Mutating a minibinder against an endonuclease

The target is an endonuclease.

Target sequence: MRELPKDFAEEIYIQDYIIKPKYDKVFDLSPAVAHKLIDAGVNTGTGRSSRWFQESLNGLNRGGKDYANIVVDGSVGSGTLNAYAKLQQVRGKVLACQMVIKIVDAKQANHYLSLTNLKEFTPGWISHRIGNVPISKCEDEK

Starting binder sequence: DEIAKKLIKLFRKLEPEALEVADPEDLPFIDFLAARFEGLLMEYAEAKNEEEKEKWIEKILKNLSYLKYFIEEKEKEKQ

Modelled complex:
Amino acid sequence: MRELPKDFAEEIYIQDYIIKPKYDKVFDLSPAVAHKLIDAGVNTGTGRSSRWFQESLNGLNRGGKDYANIVVDGSVGSGTLNAYAKLQQVRGKVLACQMVIKIVDAKQANHYLSLTNLKEFTPGWISHRIGNVPISKCEDEK
Amino acid sequence: DEIAKKLIKLFRKLEPEALEVADPEDLPFIDFLAARFEGLLMEYAEAKNEEEKEKWIEKILKNLSYLKYFIEEKEKEKQ
């Protein structure tokens, strides 16, 4: 049976922005962080949202005391997932979630401001894509 | 960039048309395609060579075609 245009778009959303970048595996650890990465991935590319996630994990390990730095390659794998799980163990699920979302929001905003073209989109991006997954959502993940 | 300008112009035509015919339950679909258009345009703008640029252009055009198909289907429903 031929699928409707919305079915094609839904399949792209699931496959390209959830399954392929392994944000379903992030969801197992934190639904709110996964939501933030998916949304950022749709608007900025999953390579960027994954790198921002990885950068946040390296930034939050107290210079390697809590867990080793991971490779920042834009590809979420077991190393990235294990690092986030360790952050959850050290800081608790709620605080780990909140800190990562804050950092991804900051890096995403900085990215929008760094673009030398597409400036007509910046007000909309800042208004709608930053803070759109509120850190209060992390509180459901105790 | 002339290609980017043409793609933005087409998007600026299609998005309002899609919103005009949309029901409330369609708005997340339109938001996804709009956000994706912008993300694909960023990838195009940062592509390193012409082969990569062509890949992103094809994805952008496909993405815009979903907005066009949505508009056409909604206009049929209103006939």

Nothing here has been tested at the bench, and all structures and effects on binding are a model's predictions.

Arg36Ser/Tyr66Asn is a far poorer predicted binder than the starting design. On the binder's second helix, Arg36 lies against target Ile12 and hydrogen-bonds to target Tyr17, while Tyr66 on the third helix covers target Phe8 and Ile12. The mutant cannot be placed reliably on the target, perhaps because both short polar replacements leave this hydrophobic patch uncovered.

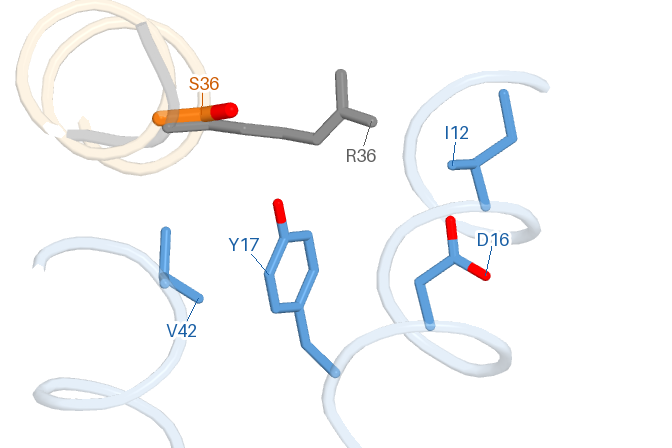
Arg36Ser near target Ile12, Asp16 and Tyr17, with the old side chain gray, the new one orange and target residues blue. Only one of the repeated predictions is pictured each time, with dashes for its possible hydrogen bonds; the description keeps to bonds found in a majority of the models.

Leu33Met/Lys76Arg is predicted to strengthen binding and becomes the best design so far. Leu33 only grazes target Ala9, whereas the longer, flexible methionine settles against it, a plausible source of the gain. Position 76 makes no lasting contact in either form. Binder Tyr69 also picks up packing and a hydrogen bond with target Arg2.

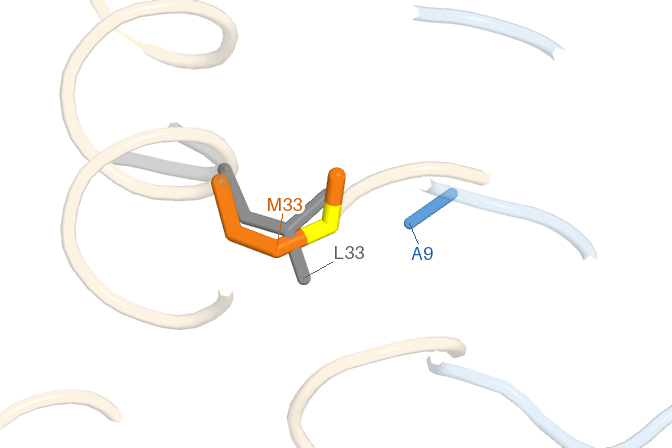
Leu33Met beside target Ala9.

Leu7Val/Glu25Ser/Ala45Ser is a better predicted binder again, and all three mutations are kept. Position 7 stays off the target, Ser25 just reaches target Lys6, and Ser45 brushes target Asn117 and Leu118 as the alanine did. Binder Tyr69 loses its hold on target Arg2. The contacts do not explain the gain.

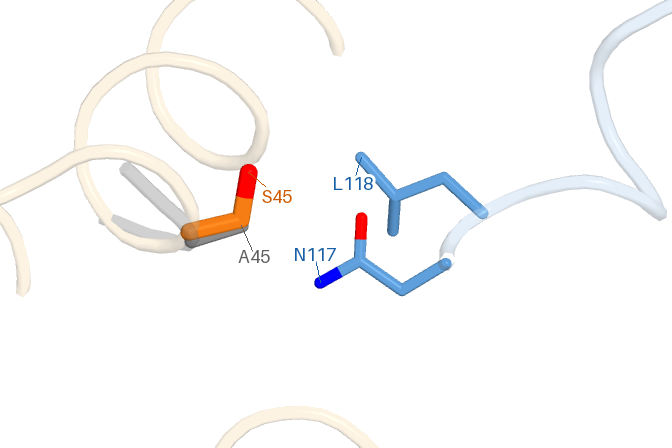
Ala45Ser beside target Asn117 and Leu118.

Gly39His/Glu73Gln leaves predicted binding about the same and is not kept. Where glycine hardly meets the target, His39 rests against target Asn43, Thr44 and Gly45 and hydrogen-bonds to the Gly45 backbone. Position 73 loses a faint contact with target Arg2. There is evidently room for a side chain at 39, though the added contacts bring no net gain here.

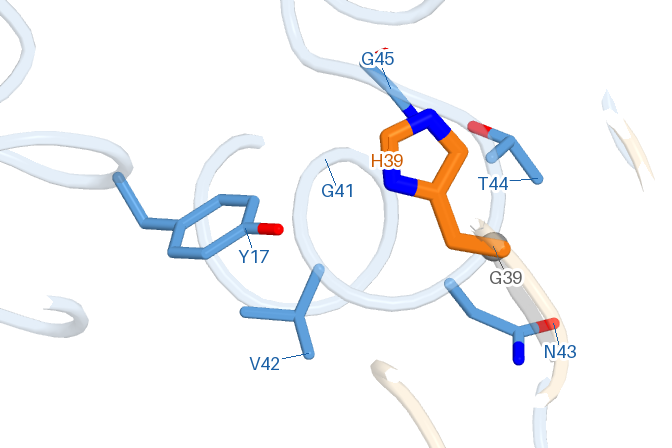
Gly39His near target Val42, Asn43, Thr44 and Gly45.

Arg12Trp/Phe70Met/Glu73Arg is predicted to weaken binding sharply. Arg12, on the first helix, forms a salt bridge with target Glu120, and tryptophan puts no steady contact in its place. Met70 gives up the phenylalanine's light touch on target Pro5 and Lys6, while position 73 shifts from grazing target Arg2 to grazing Asp7. The lost charge pair is the most obvious suspect.

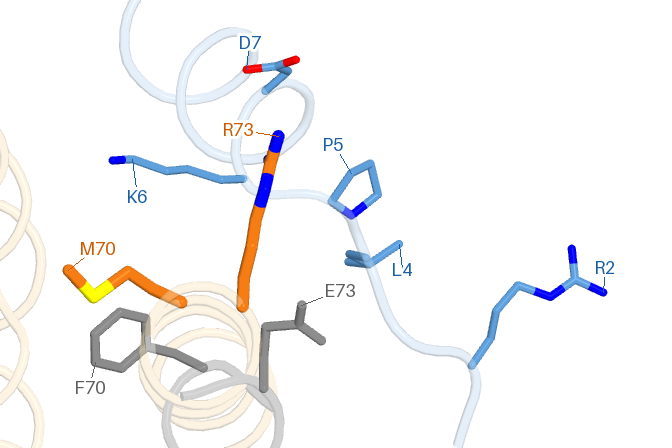
Glu73Arg and Phe70Met near target Arg2, Pro5, Lys6 and Asp7.

Phe32Ile/Lys62Leu is a much poorer predicted binder. The Phe32 ring sits among target Ala9, Ile12, Tyr13, Tyr17 and Val42, and the smaller, branched isoleucine reaches only Tyr13. Nearby, binder Phe29 loses target Pro5, Ala35 its backbone hydrogen bond to target Asn43, and Arg36 its contact with target Ile12. Position 62 stays clear of the target, so an underfilled pocket is the likelier cause.

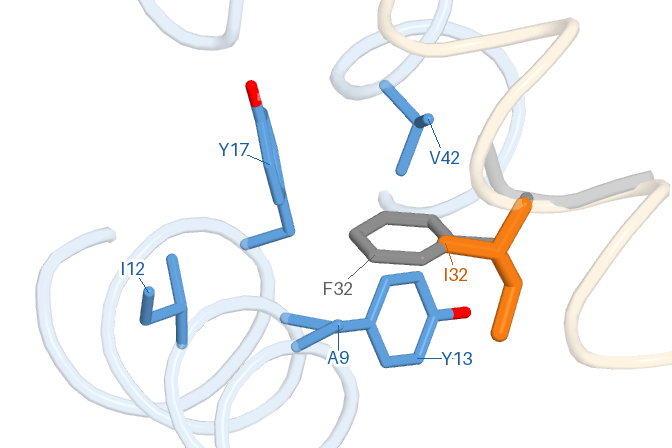
Phe32Ile among target Ala9, Ile12, Tyr13, Tyr17 and Val42.

With Arg12Phe/Gly39Ser, predicted binding is greatly weakened. Phe12 leans on target Phe121 but cannot pair with Glu120. Ser39 adds a hydrogen bond to the target's Val42 backbone and contact with Asn43 and Thr44. These new contacts apparently fail to make up for the salt bridge, although the serine may carry a cost of its own.

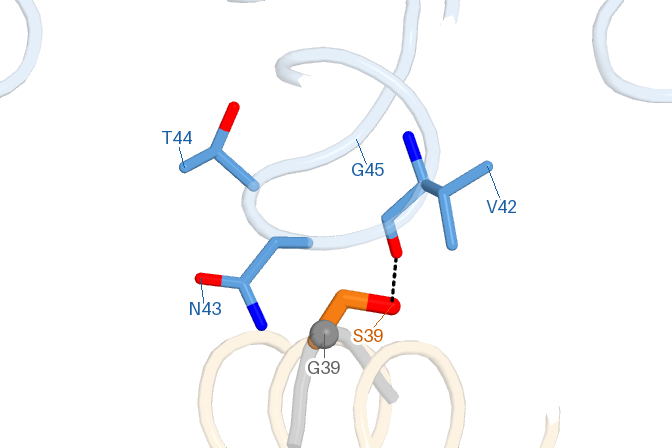
Gly39Ser beside target Val42, Asn43, Thr44 and Gly45.

Asp26Glu/Arg36Lys/Tyr66Leu is a far poorer predicted binder, conservative as it looks. Glu26 loses the aspartate's salt bridge to target Lys6. Lys36 still lies along target Tyr17, but without the hydrogen bond or the Ile12 contact. Leu66 keeps target Pro5 and Phe8 and adds Ala9. Preserving charge does not preserve geometry, which may matter at both 26 and 36.

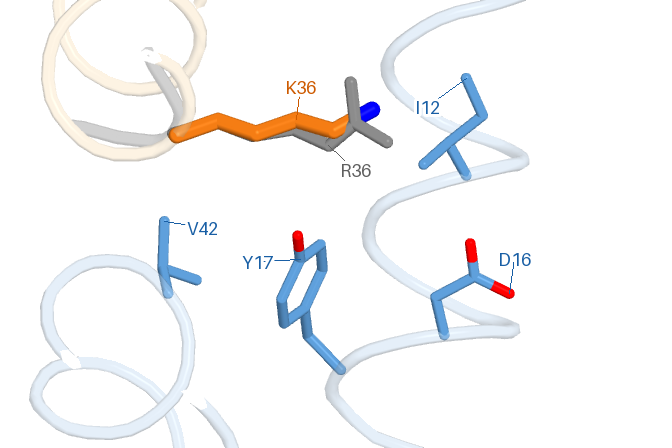
Arg36Lys near target Ile12, Asp16 and Tyr17.

Glu43Asp/Ser45Glu makes little difference to predicted binding and is set aside. The shorter Asp43 maintains the salt bridge to target Arg48, suggesting that either acid serves. Glu45 turns the serine's glancing contacts into a hydrogen bond with target Asn117 and packing against Leu118, with no overall benefit.

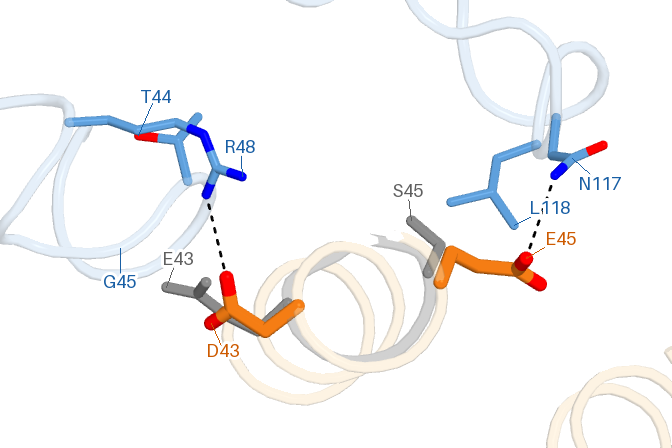
Ser45Glu and Glu43Asp near target Arg48, Asn117 and Leu118.

Leu41Trp/Phe70Ser is predicted to weaken binding considerably. Leu41 touches both target Leu118 and Phe121, but tryptophan keeps only Leu118, so the larger ring may fit badly. Ser70 retains just a trace of contact with target Pro5, and removing the phenylalanine could also disturb the binder's own packing.

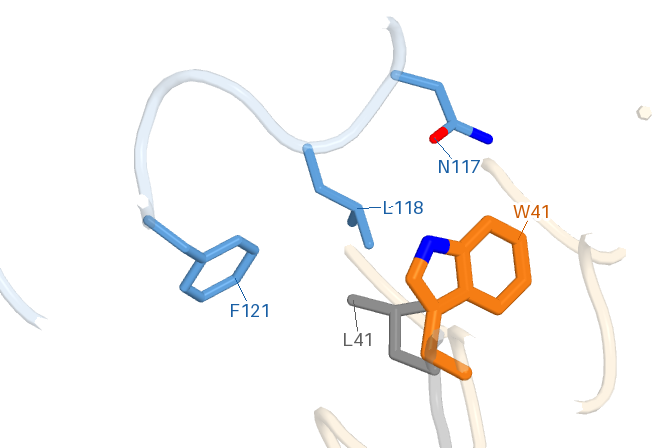
Leu41Trp beside target Asn117, Leu118 and Phe121.

Asp26Lys/Ala35Ser/Glu38Lys gives a much poorer predicted binder. Reversing the charge at 26 removes the salt bridge to target Lys6. Lys38 still lies against target Phe121 and Trp125 but lacks the glutamate's hydrogen bonds to Asn43 and Trp125. Ser35 bonds to target Arg129 in place of the alanine's backbone bond to Asn43. Both lysines put a positive group where an acid had partners, which probably contributes.

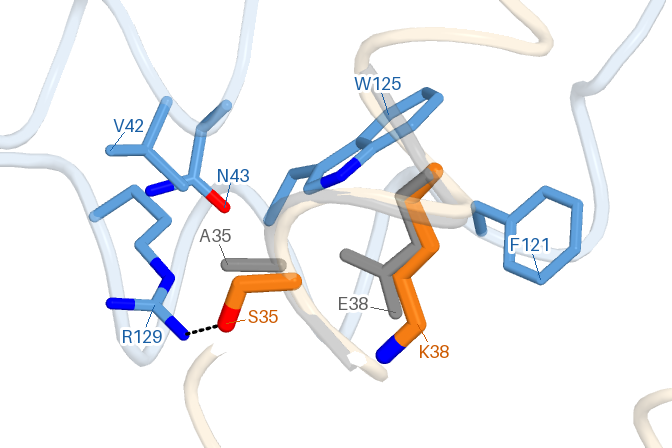
Glu38Lys and Ala35Ser near target Asn43, Phe121, Trp125 and Arg129.

Ser25Glu/Gly39Ser/Asn49Ser is a poorer predicted binder. The restored Glu25 only skims target Lys6, as serine does, and loop position 49 stays off the target. Ser39 meets target Asn43 and this time hydrogen-bonds to the Gly45 backbone, while binder Arg36 loses target Ile12. The contacts single out no clear cause.

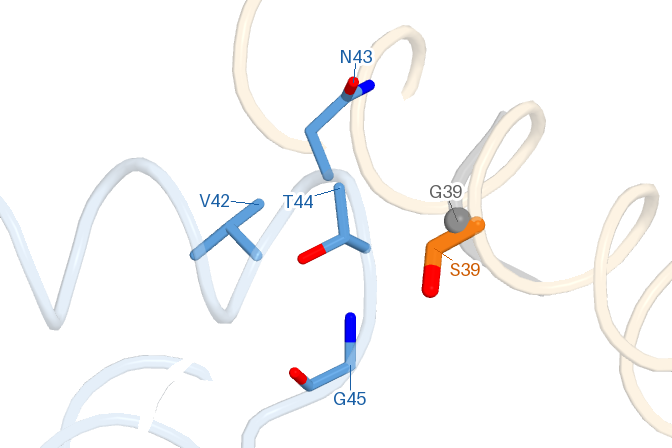
Gly39Ser next to target Asn43 and Gly45.

Glu38Ile/Gly39Asn/Lys62Val is predicted to weaken binding by a wide margin. Ile38 keeps contact with target Phe121 and Trp125 but cannot hydrogen-bond to Asn43 or Trp125. Asn39 bonds to the target's Gly45 backbone and Val62 reaches target Phe8, yet binder Ala35 loses its bond to target Asn43 and Arg36 lets go of target Tyr17. As with Lys38, packing alone seems an inadequate substitute for the glutamate.

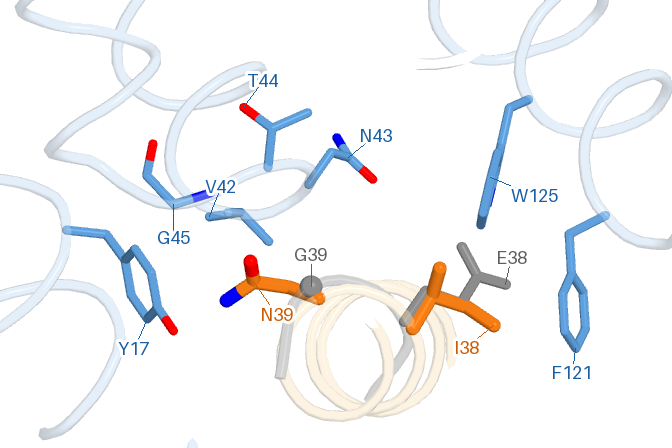
Glu38Ile and Gly39Asn near target Asn43, Gly45, Phe121 and Trp125.

Glu17Ala/Tyr69Met is a better predicted binder and takes over as the best design so far. Tyr69 only brushes target Pro5, whereas methionine fits against it, a flexible nonpolar chain meeting a nonpolar ring. Binder position 17 has no regular contact before or after, but alanine favors helices and could help indirectly.

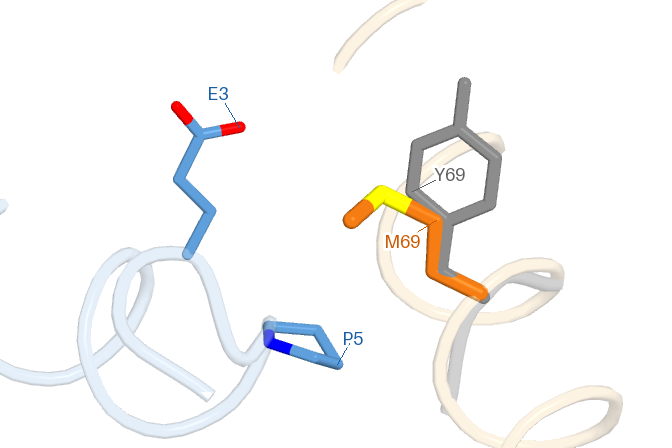
Tyr69Met near target Glu3 and Pro5.

Phe32Met/Met69Leu is predicted to weaken binding severely. Met32 touches target Ala9, Glu10 and Tyr13 but gives up Ile12, Tyr17 and Val42. Binder Phe29 again loses target Pro5, and Ala35 its bond to target Asn43. Since Leu69 preserves its own Pro5 contact, the missing ring at 32 is the more likely reason.

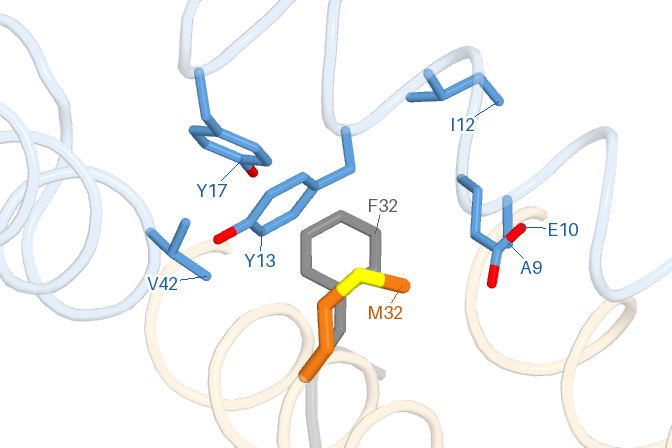
Phe32Met near target Ala9, Glu10, Ile12, Tyr13, Tyr17 and Val42.

Phe32Trp/Glu46Asp is a far poorer predicted binder. Asp46 keeps the salt bridge to target Arg48, and Trp32 retains the phenylalanine's partners except target Val42. However, binder Phe29, Arg36 and Met42 lose target Pro5, Ile12 and Leu115, respectively. The bulkier ring may keep the second helix from seating properly.

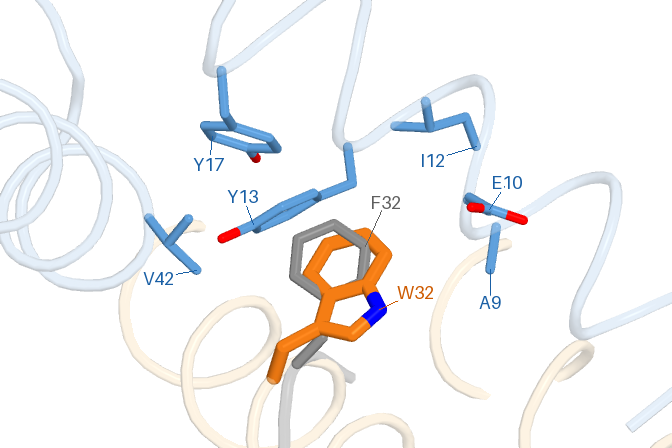
Phe32Trp among target Ala9, Ile12, Tyr13, Tyr17 and Val42.

Arg12Ile/Phe32Tyr greatly weakens predicted binding. Ile12 on the binder forfeits the salt bridge to target Glu120. Tyr32 hydrogen-bonds to the backbone of target Ala9 and Tyr13 but loses target Ile12, as does binder Arg36, and Phe29 slips off target Pro5. Either mutation could account for the drop.

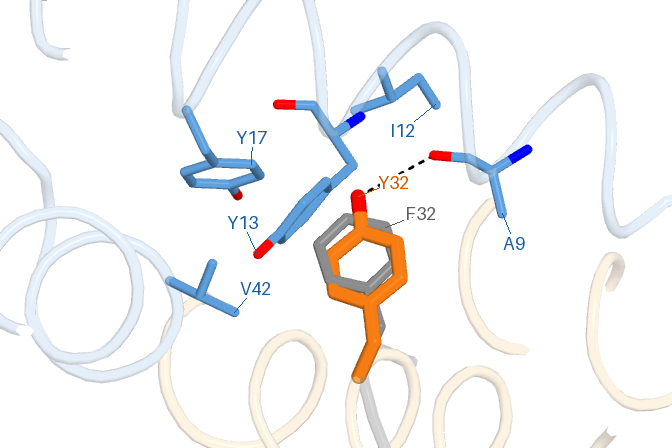
Phe32Tyr among target Ala9, Ile12, Tyr13, Tyr17 and Val42.

Leu10Phe/Lys68Glu/Glu73Gln is neither a better nor a poorer predicted binder and is not carried forward. Positions 10 and 68 remain away from the target. Position 73 trades a fleeting contact with target Met1 for equally light ones with Glu3, Leu4 and Pro5, consistent with a tolerant edge of the interface.

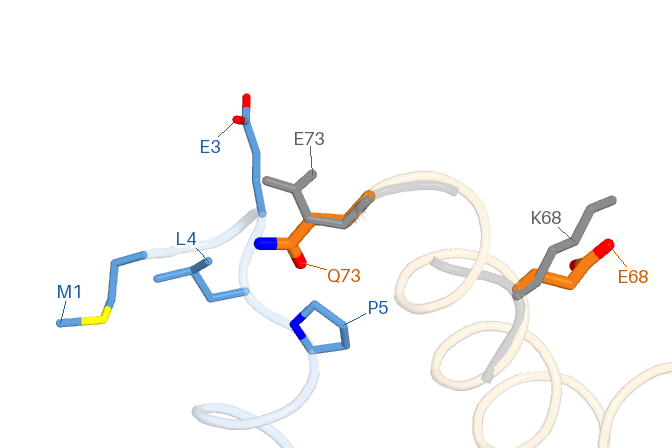
Glu73Gln and Lys68Glu with target Met1, Glu3, Leu4 and Pro5.

Phe29Leu/Arg36Gln/Glu73Asp is predicted to weaken binding heavily. Phe29 spans target Pro5, Lys6 and Ala9, while leucine holds only Lys6. Gln36 keeps the packing and hydrogen bond with target Tyr17 but misses Ile12. Asp73 gains target Pro5, but binder Ile8, Phe32 and Met33 lose target Phe121, Ile12 and Ala9, respectively. The smaller side chains at 29 and 36 probably loosen the fit.

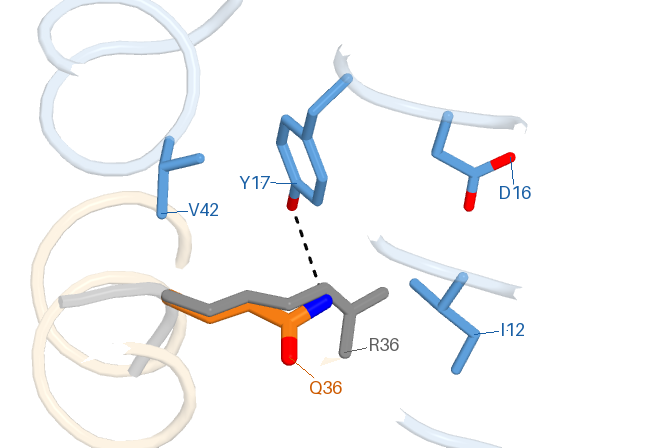
Arg36Gln near target Ile12, Asp16 and Tyr17.

The best design overall carries Leu7Val/Glu17Ala/Glu25Ser/Leu33Met/Ala45Ser/Tyr69Met/Lys76Arg. It is a far better predicted binder than the start, with a confidently modelled interface.

Final sequence: DEIAKKVIKLFRKLEPAALEVADPSDLPFIDFMAARFEGLLMEYSEAKNEEEKEKWIEKILKNLSYLKMFIEEKEREKQ

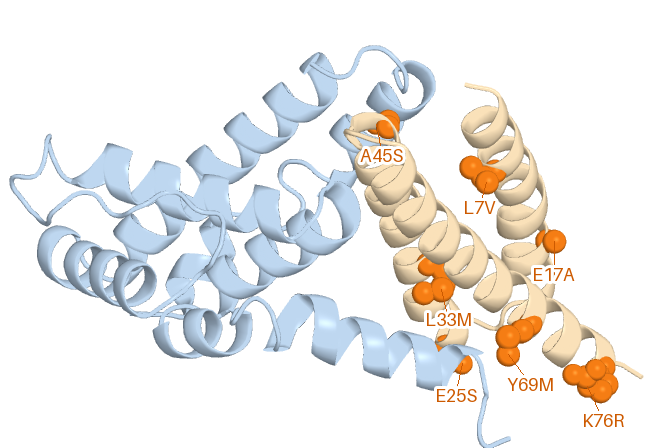
The final complex, with the target pale blue, the binder pale orange and side chains that differ from the start as orange spheres.

Every mutant combines mutations, so preferences at single positions are inferences. The predictions favor a binder whose second helix carries most of the interface. Phenylalanine at 32 fills the pocket between target Ala9, Ile12, Tyr13, Tyr17 and Val42, and mutants with smaller, larger or hydroxylated replacements all fare much worse. Around it, the favored arrangement has Phe29 over target Pro5, Lys6 and Ala9, Arg36 reaching both target Ile12 and Tyr17, and Tyr66 over target Phe8 and Ile12. Methionines at 33 and 69 appear to complete the packing against target Ala9 and Pro5.

Further along, the predictions favor Glu38 as the hydrogen-bond acceptor for target Asn43 and Trp125, and leucine at 41 against target Leu118 and Phe121. Charges should complement the target, with Arg12 facing target Glu120, Asp26 facing Lys6, and acids at 43 and 46 facing Arg48. Binder Ile8, Asp31 and Met42 meet target Phe121, Arg129 and the Tyr112/Leu115/Trp125 patch, respectively, but are never varied.

The changes to avoid are resizing the central hydrophobic residues, shortening Arg36, and removing or reversing the paired charges. Extra hydrogen bonds from positions 39 and 45 bring no predicted gain in these mutants. The designs the predictions favor leave the central contacts intact and adjust the residues around them.